Interviewer: The starting design is a nanobody against a DUF6884 domain-containing protein.

Target: MKIYITHCSAQKNDLVKGSAVPPDVLYTSSKIQGFINNCKKLNVEWAIFSDLYGVIFSYEQIEWYDKHPNKVTETEYQQLLSEFDEKLRNYSEIWFYHHPKYFHKIYKRILDETTLKNKLHTFTHIYEIT

Nanobody: DVQLQASGGGSVQAGGSLRLSCVASQNISRNNPMGWYRQVPGSQRERVALIAGIIAIYAGSVEGRFTISRDNAKNSIYLQMNNLKPEDSAVYYCRASGRETYWGQGTQVTVSS

This is the structural model for those sequences.
């Protein structure tokens, strides 16, 4: 069983402030919506990695928030890493989006330090989702 | 079915402190976001603090004064409220989310000037 993951973006749906909603309702950037729509069309599992929530599966309900990856402390990072490993342990393949030039150091650090590294892959464009 | 029970409200003079508690009736995973919300009659419920795992965020009006914390062994979250102001007077609710959203009963906080 494989899962495709992209990291969150700042662009969120202001109309849902105060409500818990799925990630496809919360995140509004064209990149994330394109990712989600492609995964849905191919019927593959997907998630969003959030600097606050960690791994958000498609069926989870989460609230609007504002947190920049530069504001993630060392203690918070260790919790995000631990939860990444825990939530994704049972997947055989984990595909994480990696922009070839602009990729925040916190996401790179997750990919380098995860205990799941042996089943971790990266992709740079949605057409690589199969 | 999860039940959330909030407690610790009361009356306090401005500048005082209160600590709210919220206990879940069942084991809630440490990955379930939980939070504190407040409501003044006639207004919409507003988020005061949210905790996901150990990562907390706050409303600007309470940052530096309030601290949310979580004790997973006790299925509980807390809100330490310091330097309370009359504007903090409200009914406070706790909430858990994830696959489903659960709300607790409110607890009244009243801050006198």
């Amino acid at each position: 069983m494989k899962i495709y993951i992209t990291h969150c973006s700042a662009q969120k749906n202001d109309l849902v402030k105060g409500s818990a909603v799925p990630p496809d309702v919360l995140y509004t950037s064209s990149k994330i919506q394109g990712f989600i729509n492609n995964c849905k069309k191919l019927n593959v599992e997907w998630a969003i990695f959030s600097d606050l929530y960690g791994v958000i599966f498609s069926y989870e309900q989460i609230e609007w928030y504002d947190k920049h990856p530069n504001k993630v402390t060392e203690t918070e990072y260790q919790q995000l890493l631990s939860e990444f490993d825990e939530k994704l342990r049972n997947y055989s393949e984990i595909w994480f989006y990696h922009h070839p030039k602009y990729f925040h150091k916190i996401y790179k650090r997750i990919l380098d330090e995860t205990t799941l590294k042996n089943k971790l892959h990266t992709f740079t464009h949605i057409y690589e989702i199969t | 079915d999860v039940q959330l029970q909030a407690s610790g409200g009361g009356s306090v003079q401005a500048g005082g402190s209160l600590r709210l508690s919220c206990v879940a009736s069942q084991n809630i995973s440490r990955n379930n976001p939980m939070g504190w919300y407040r409501q003044v009659p006639g207004s919409q419920r507003e988020r005061v603090a949210l905790i996901a795992g150990i990562i907390a965020i706050y409303a600007g009006s309470v940052e530096g004064r309030f601290t949310i914390s979580r004790d997973n062994a006790k299925n509980s979250i807390y809100l330490q409220m310091n330097n309370l102001k009359p504007e903090d007077s409200a009914v406070y609710y706790c909430r858990a989310s994830g696959r489903e959203t659960y709300w607790g009963q409110g607890t009244q906080v009243t801050v006198s000037s």

How does it sit?

Designer: With each chain numbered sequentially, the nanobody's CDR2 loop covers target Leu52 and Tyr53 and reaches a neighbouring helix, which CDR1 also touches. CDR3 runs along target Tyr59 and Gln61, while binder Tyr37, Arg47 and Arg95 converge on target Glu63. All structures and binding effects here are computed rather than measured, and may be mistaken.

Interviewer: What does Arg95→Asn in CDR3 do?

Designer: The modelled interface deteriorates sharply, and no reliable pose emerges. Arginine forms a salt bridge with target Glu63, which short, neutral asparagine cannot replace. The starting design remains the baseline, which changes only when a variant improves on it.

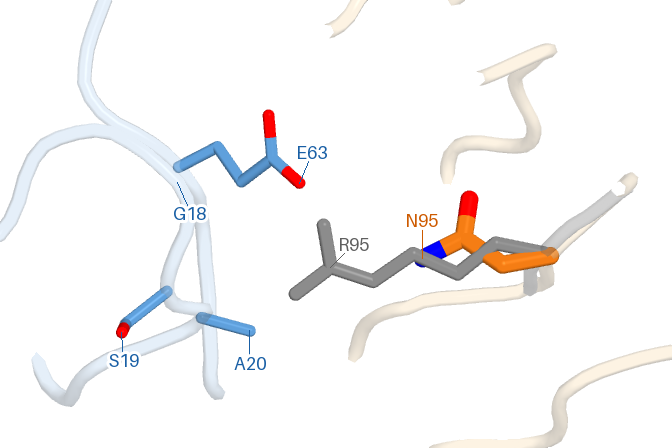
Arg95→Asn is laid onto the earlier pose, with the old side chain gray, the new one orange, and target Gly18, Ser19, Ala20 and Glu63 blue. Dashes in these pictures mark polar contacts in a single prediction; a bond that most other predictions lack is treated as absent in the text.

Interviewer: And Ile54→Leu in CDR2?

Designer: The interface is essentially unchanged. Isoleucine rests against target Thr75 and Gln79 on the helix. Leucine keeps only Gln79, so the Thr75 contact seems dispensable.

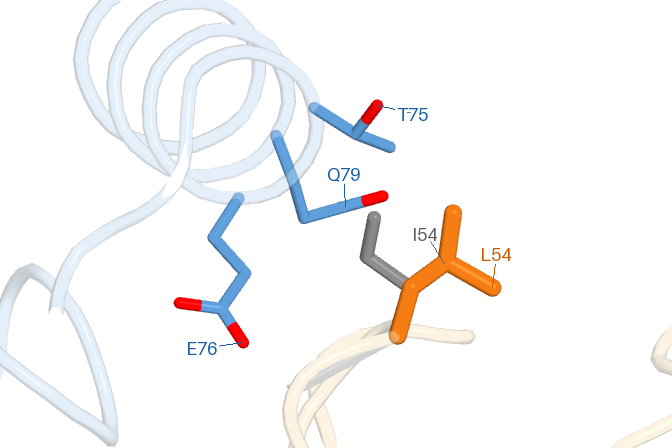
Ile54→Leu is shown with target Thr75, Glu76 and Gln79.

Interviewer: What about its neighbour, Ile55→Ala?

Designer: The prediction holds level. Isoleucine touches target Leu52, Lys67, Glu76 and Leu80, whereas alanine reaches only Glu76. Binder Ile54 also picks up Glu76, perhaps compensating.

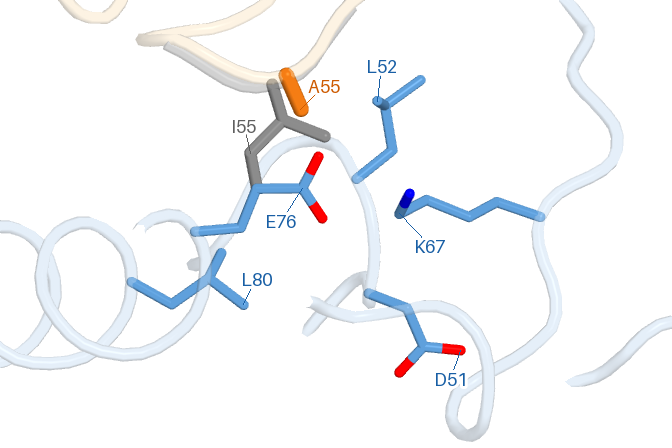
Ile55→Ala is shown with target Leu52, Lys67, Glu76 and Leu80.

Interviewer: How does Ala52→Glu in CDR2 fare?

Designer: It brings a large deterioration, with no dependable pose. Alanine nestles against target Leu52 and Tyr53, a hydrophobic spot that probably cannot accommodate a longer, charged side chain.

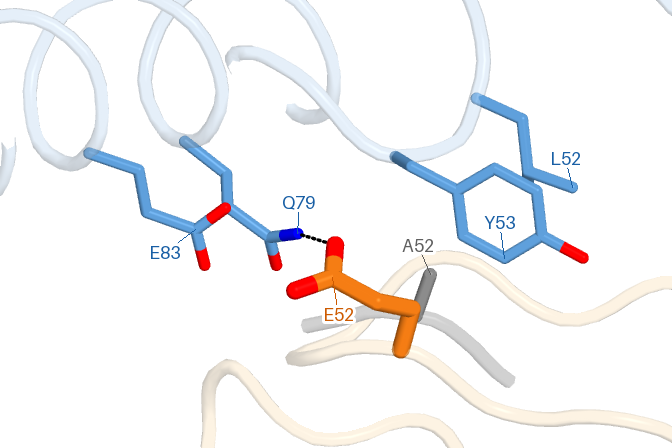
Ala52→Glu is shown with target Leu52, Tyr53, Gln79 and Glu83.

Interviewer: What happens with Pro33→Tyr in CDR1?

Designer: The modelled interface improves, and this variant becomes the baseline. Proline touches only target Tyr53. Tyrosine keeps that contact, extends to target Glu60 and Ile62, and hydrogen-bonds to Glu60 and Lys87. A broad ring with a polar tip seems to suit this mixed surface, even though binder Asn31 loses contact with target Glu83.

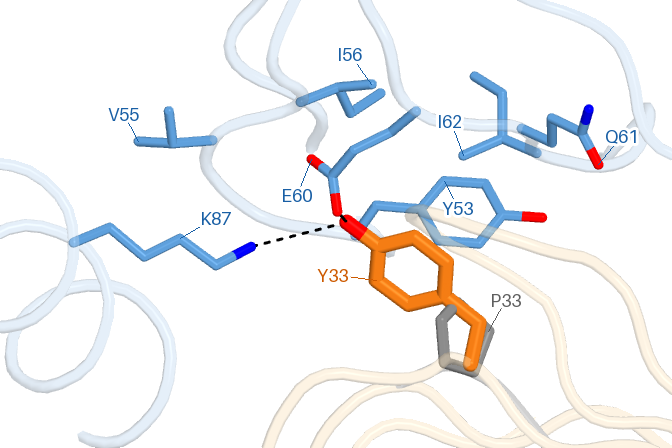
Pro33→Tyr is shown with target Tyr53, Glu60, Ile62 and Lys87.

Interviewer: And Ile55→Gln on that baseline?

Designer: There is no appreciable change. Glutamine keeps target Leu52 and Glu76, loses Leu80, and hydrogen-bonds to Lys67 and the Asp51 backbone, while binder Ile54 gains target Glu76. Polar contacts may offset the lost hydrophobic packing.

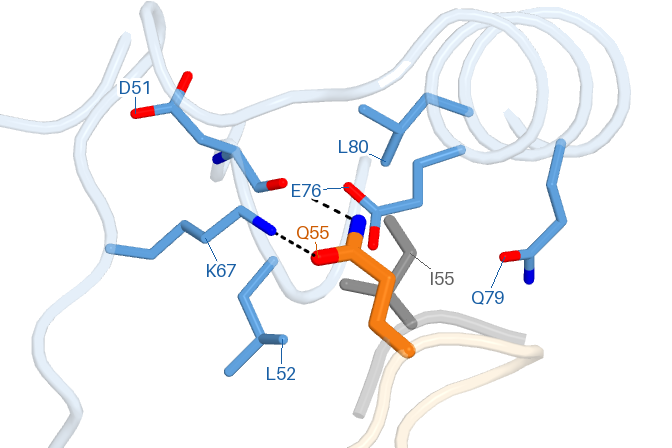
Ile55→Gln is shown with target Asp51, Leu52, Lys67 and Glu76.

Interviewer: What comes of Ala52→Leu?

Designer: The modelled interface deteriorates markedly. Leucine still meets target Leu52 and Tyr53, and its backbone hydrogen-bonds to Gln79. But binder Leu50 loses target Tyr53, and binder Tyr33 trades target Glu60 for backbone bonds at Gln61 and Glu63. Taken with the glutamate result, this suggests that extra bulk disturbs the fit, even when new contacts appear.

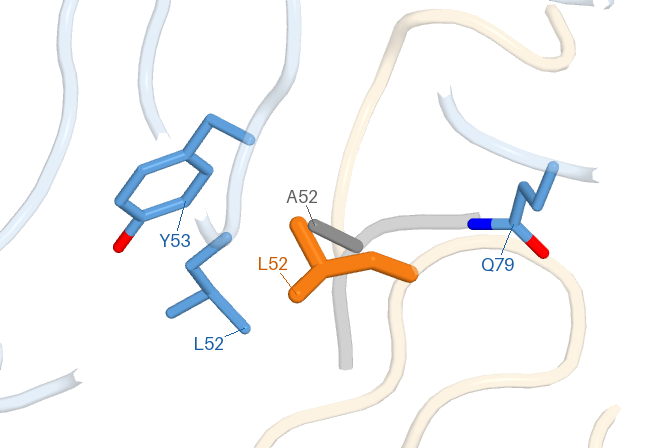
Ala52→Leu is shown with target Leu52, Tyr53 and Gln79.

Interviewer: What about Ile57→Phe in CDR2?

Designer: The deterioration is large. Isoleucine lies against target Leu52 and Tyr65 in this baseline, while phenylalanine merely grazes Asp66. Binder Ala52 also loses target Leu52, and binder Ile55 exchanges target Lys67 for Gln79. The rigid ring apparently cannot settle where the branched chain does.

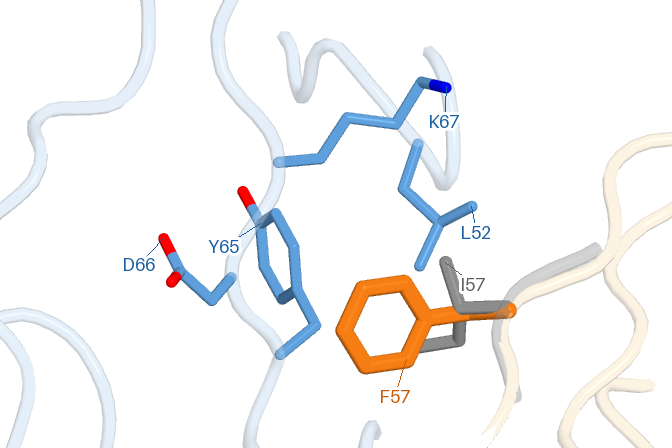
Ile57→Phe is shown with target Leu52, Tyr65 and Asp66.

Interviewer: And Ile55→Val?

Designer: The modelled interface deteriorates steeply. Valine retains target Leu52 and Glu76 but loses Lys67 and Leu80. Alanine loses those too without penalty, albeit on the earlier baseline, so the contacts don't explain this result.

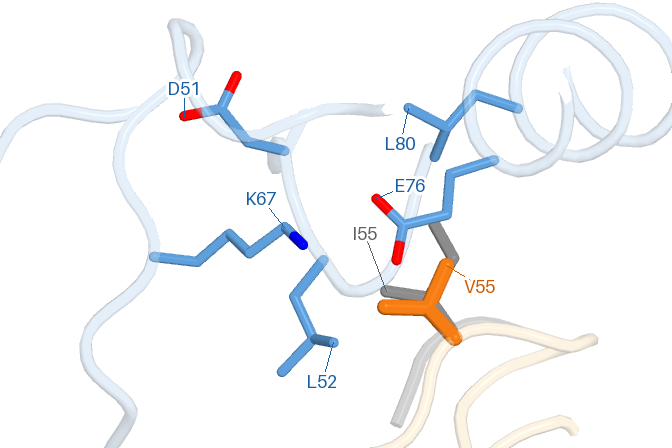
Ile55→Val is shown with target Leu52, Lys67, Glu76 and Leu80.

Interviewer: What does Leu50→Asp in CDR2 do?

Designer: It causes a severe deterioration, leaving no convincing pose. Leucine sits against target Tyr53 and Glu63. Aspartate would remove hydrophobic surface and probably put a negative charge beside that glutamate.

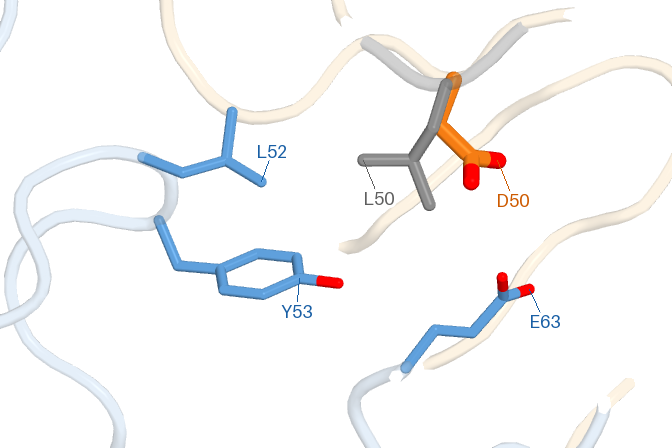
Leu50→Asp is laid onto the earlier pose beside target Leu52, Tyr53 and Glu63.

Interviewer: How about Thr101→Ser in CDR3?

Designer: This mutation improves the modelled interface and joins the baseline. Threonine hydrogen-bonds to target Gln61, whereas serine only brushes Ala20 and Gln61. Elsewhere, binder Asn32 gains a hydrogen bond to target Glu60 and contact with Ile62, as binder Tyr33 releases target Glu60 and binder Leu50 leaves target Tyr53. The benefit may come indirectly from that rearrangement.

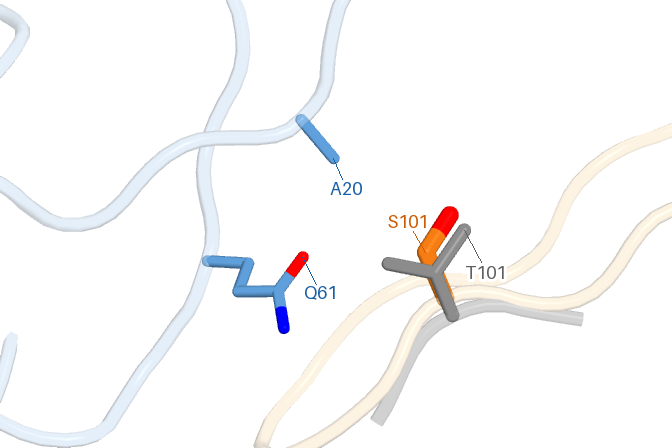
Thr101→Ser is shown with target Ala20 and Gln61.

Interviewer: What happens with Ile55→Ser?

Designer: The interface comes out about the same, so isoleucine stays. Serine gives up target Leu52, Lys67 and Leu80 but hydrogen-bonds to Glu76, which may compensate. Binder Ile54 also gains target Glu76, while binder Asn32 loses its hydrogen bond to target Glu60.

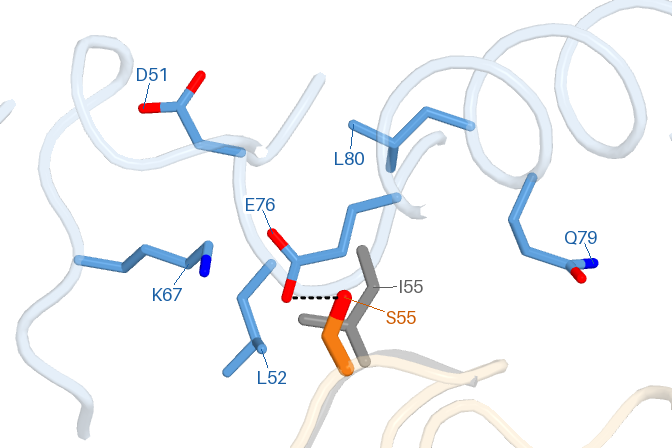
Ile55→Ser is shown with target Leu52, Lys67, Glu76 and Leu80.

Interviewer: And Arg95→Lys?

Designer: The modelled interface deteriorates greatly. Lysine preserves the salt bridge to target Glu63, but lacks the hydrogen bond that arginine makes to the target's Gly18 backbone in this baseline. Binder Ser97 also loses its bond to target Gln61, and binder Asn32 leaves target Ile62. Charge alone seems insufficient, probably because arginine's branched tip can engage several partners at once.

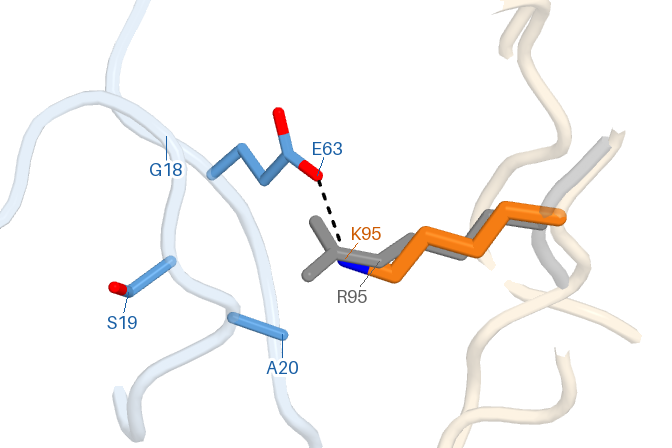
Arg95→Lys is shown with target Gly18, Ser19, Ala20 and Glu63.

Interviewer: What comes of Leu50→His?

Designer: A large deterioration follows, and the pose becomes uncertain. Leucine here leans on target Glu63. Since histidine and aspartate both fare badly, the position appears to need a nonpolar side chain, beyond simply avoiding negative charge.

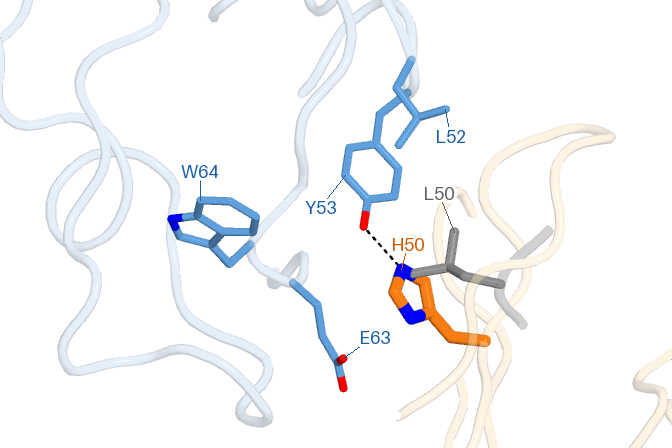
Leu50→His is shown with target Leu52, Tyr53, Glu63 and Trp64.

Interviewer: What about Gly53→Asn in CDR2?

Designer: The prediction hardly moves. Glycine has no consistent partner, and asparagine reaches target Gln79. Binder Asn32 meanwhile loses target Glu60 and Ile62, possibly cancelling the gain.

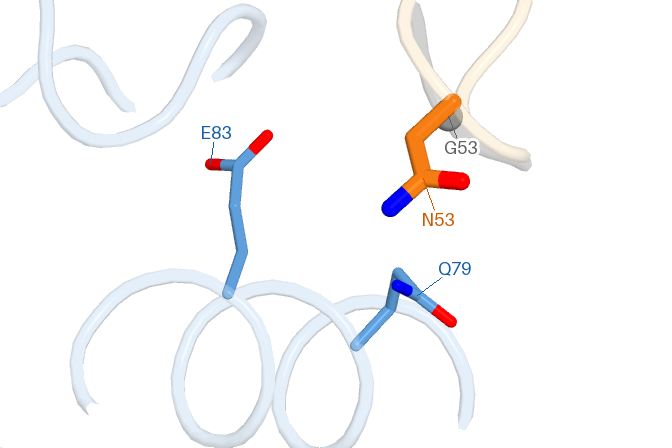
Gly53→Asn is shown with target Gln79 and Glu83.

Interviewer: How does Asn31→Phe in CDR1 fare?

Designer: The modelled interface improves, and the mutation is kept. Neither asparagine in this baseline nor phenylalanine touches the target consistently, so the contacts leave the gain unexplained.

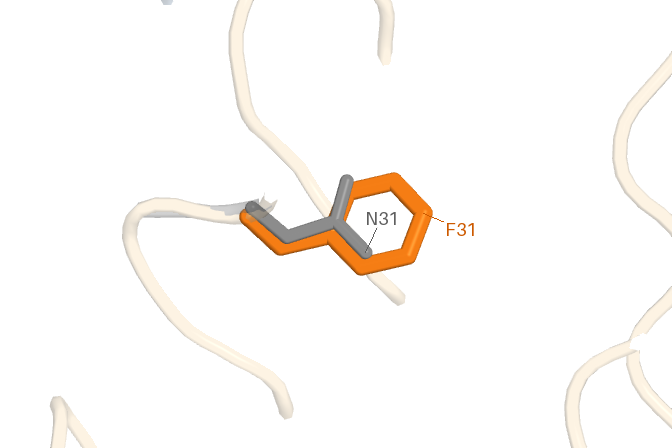
Asn31→Phe is shown with no target residue close enough to be drawn.

Interviewer: Which design is best overall?

Designer: The one combining Pro33→Tyr, Thr101→Ser and Asn31→Phe. Its interface is confidently predicted and greatly improved over the start.

Its sequence is: DVQLQASGGGSVQAGGSLRLSCVASQNISRFNYMGWYRQVPGSQRERVALIAGIIAIYAGSVEGRFTISRDNAKNSIYLQMNNLKPEDSAVYYCRASGRESYWGQGTQVTVSS

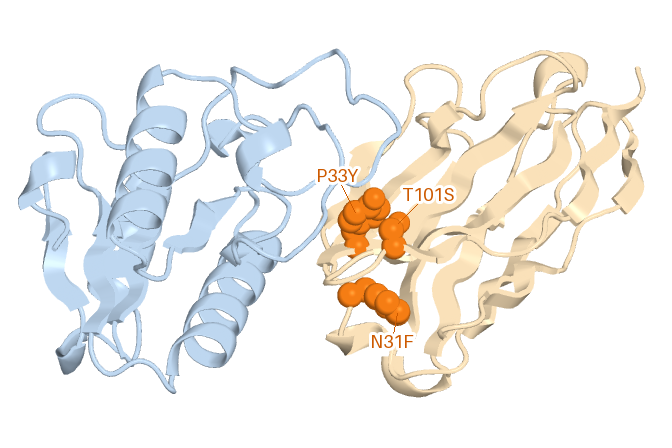
The final complex shows the target in pale blue, the binder in pale orange, and the side chains changed from the start as orange spheres.

Interviewer: So what does this target want from a binder?

Designer: The predictions favor surrounding target Glu63 with binder Tyr37, Arg47 and Arg95, with arginine specifically at 95, while binder Ser97, Gly98 and Arg99 hydrogen-bond to target Gln61. Around target Leu52 and Tyr53, they favor closely fitting nonpolar binder residues: leucine at 50, small alanine at 52 and branched isoleucine at 57. Tyrosine at 33 extends that patch toward target Ile62, and binder Asn32 engages target Glu60.

Serine at binder position 101 and phenylalanine at 31 are also favored, though neither makes substantial contact. Position 55 accepts isoleucine, alanine, glutamine or serine, but fares badly with valine. The other changes the predictions warn against are added bulk at 52, aspartate or histidine at 50, phenylalanine at 57, and replacing Arg95, even with positively charged lysine.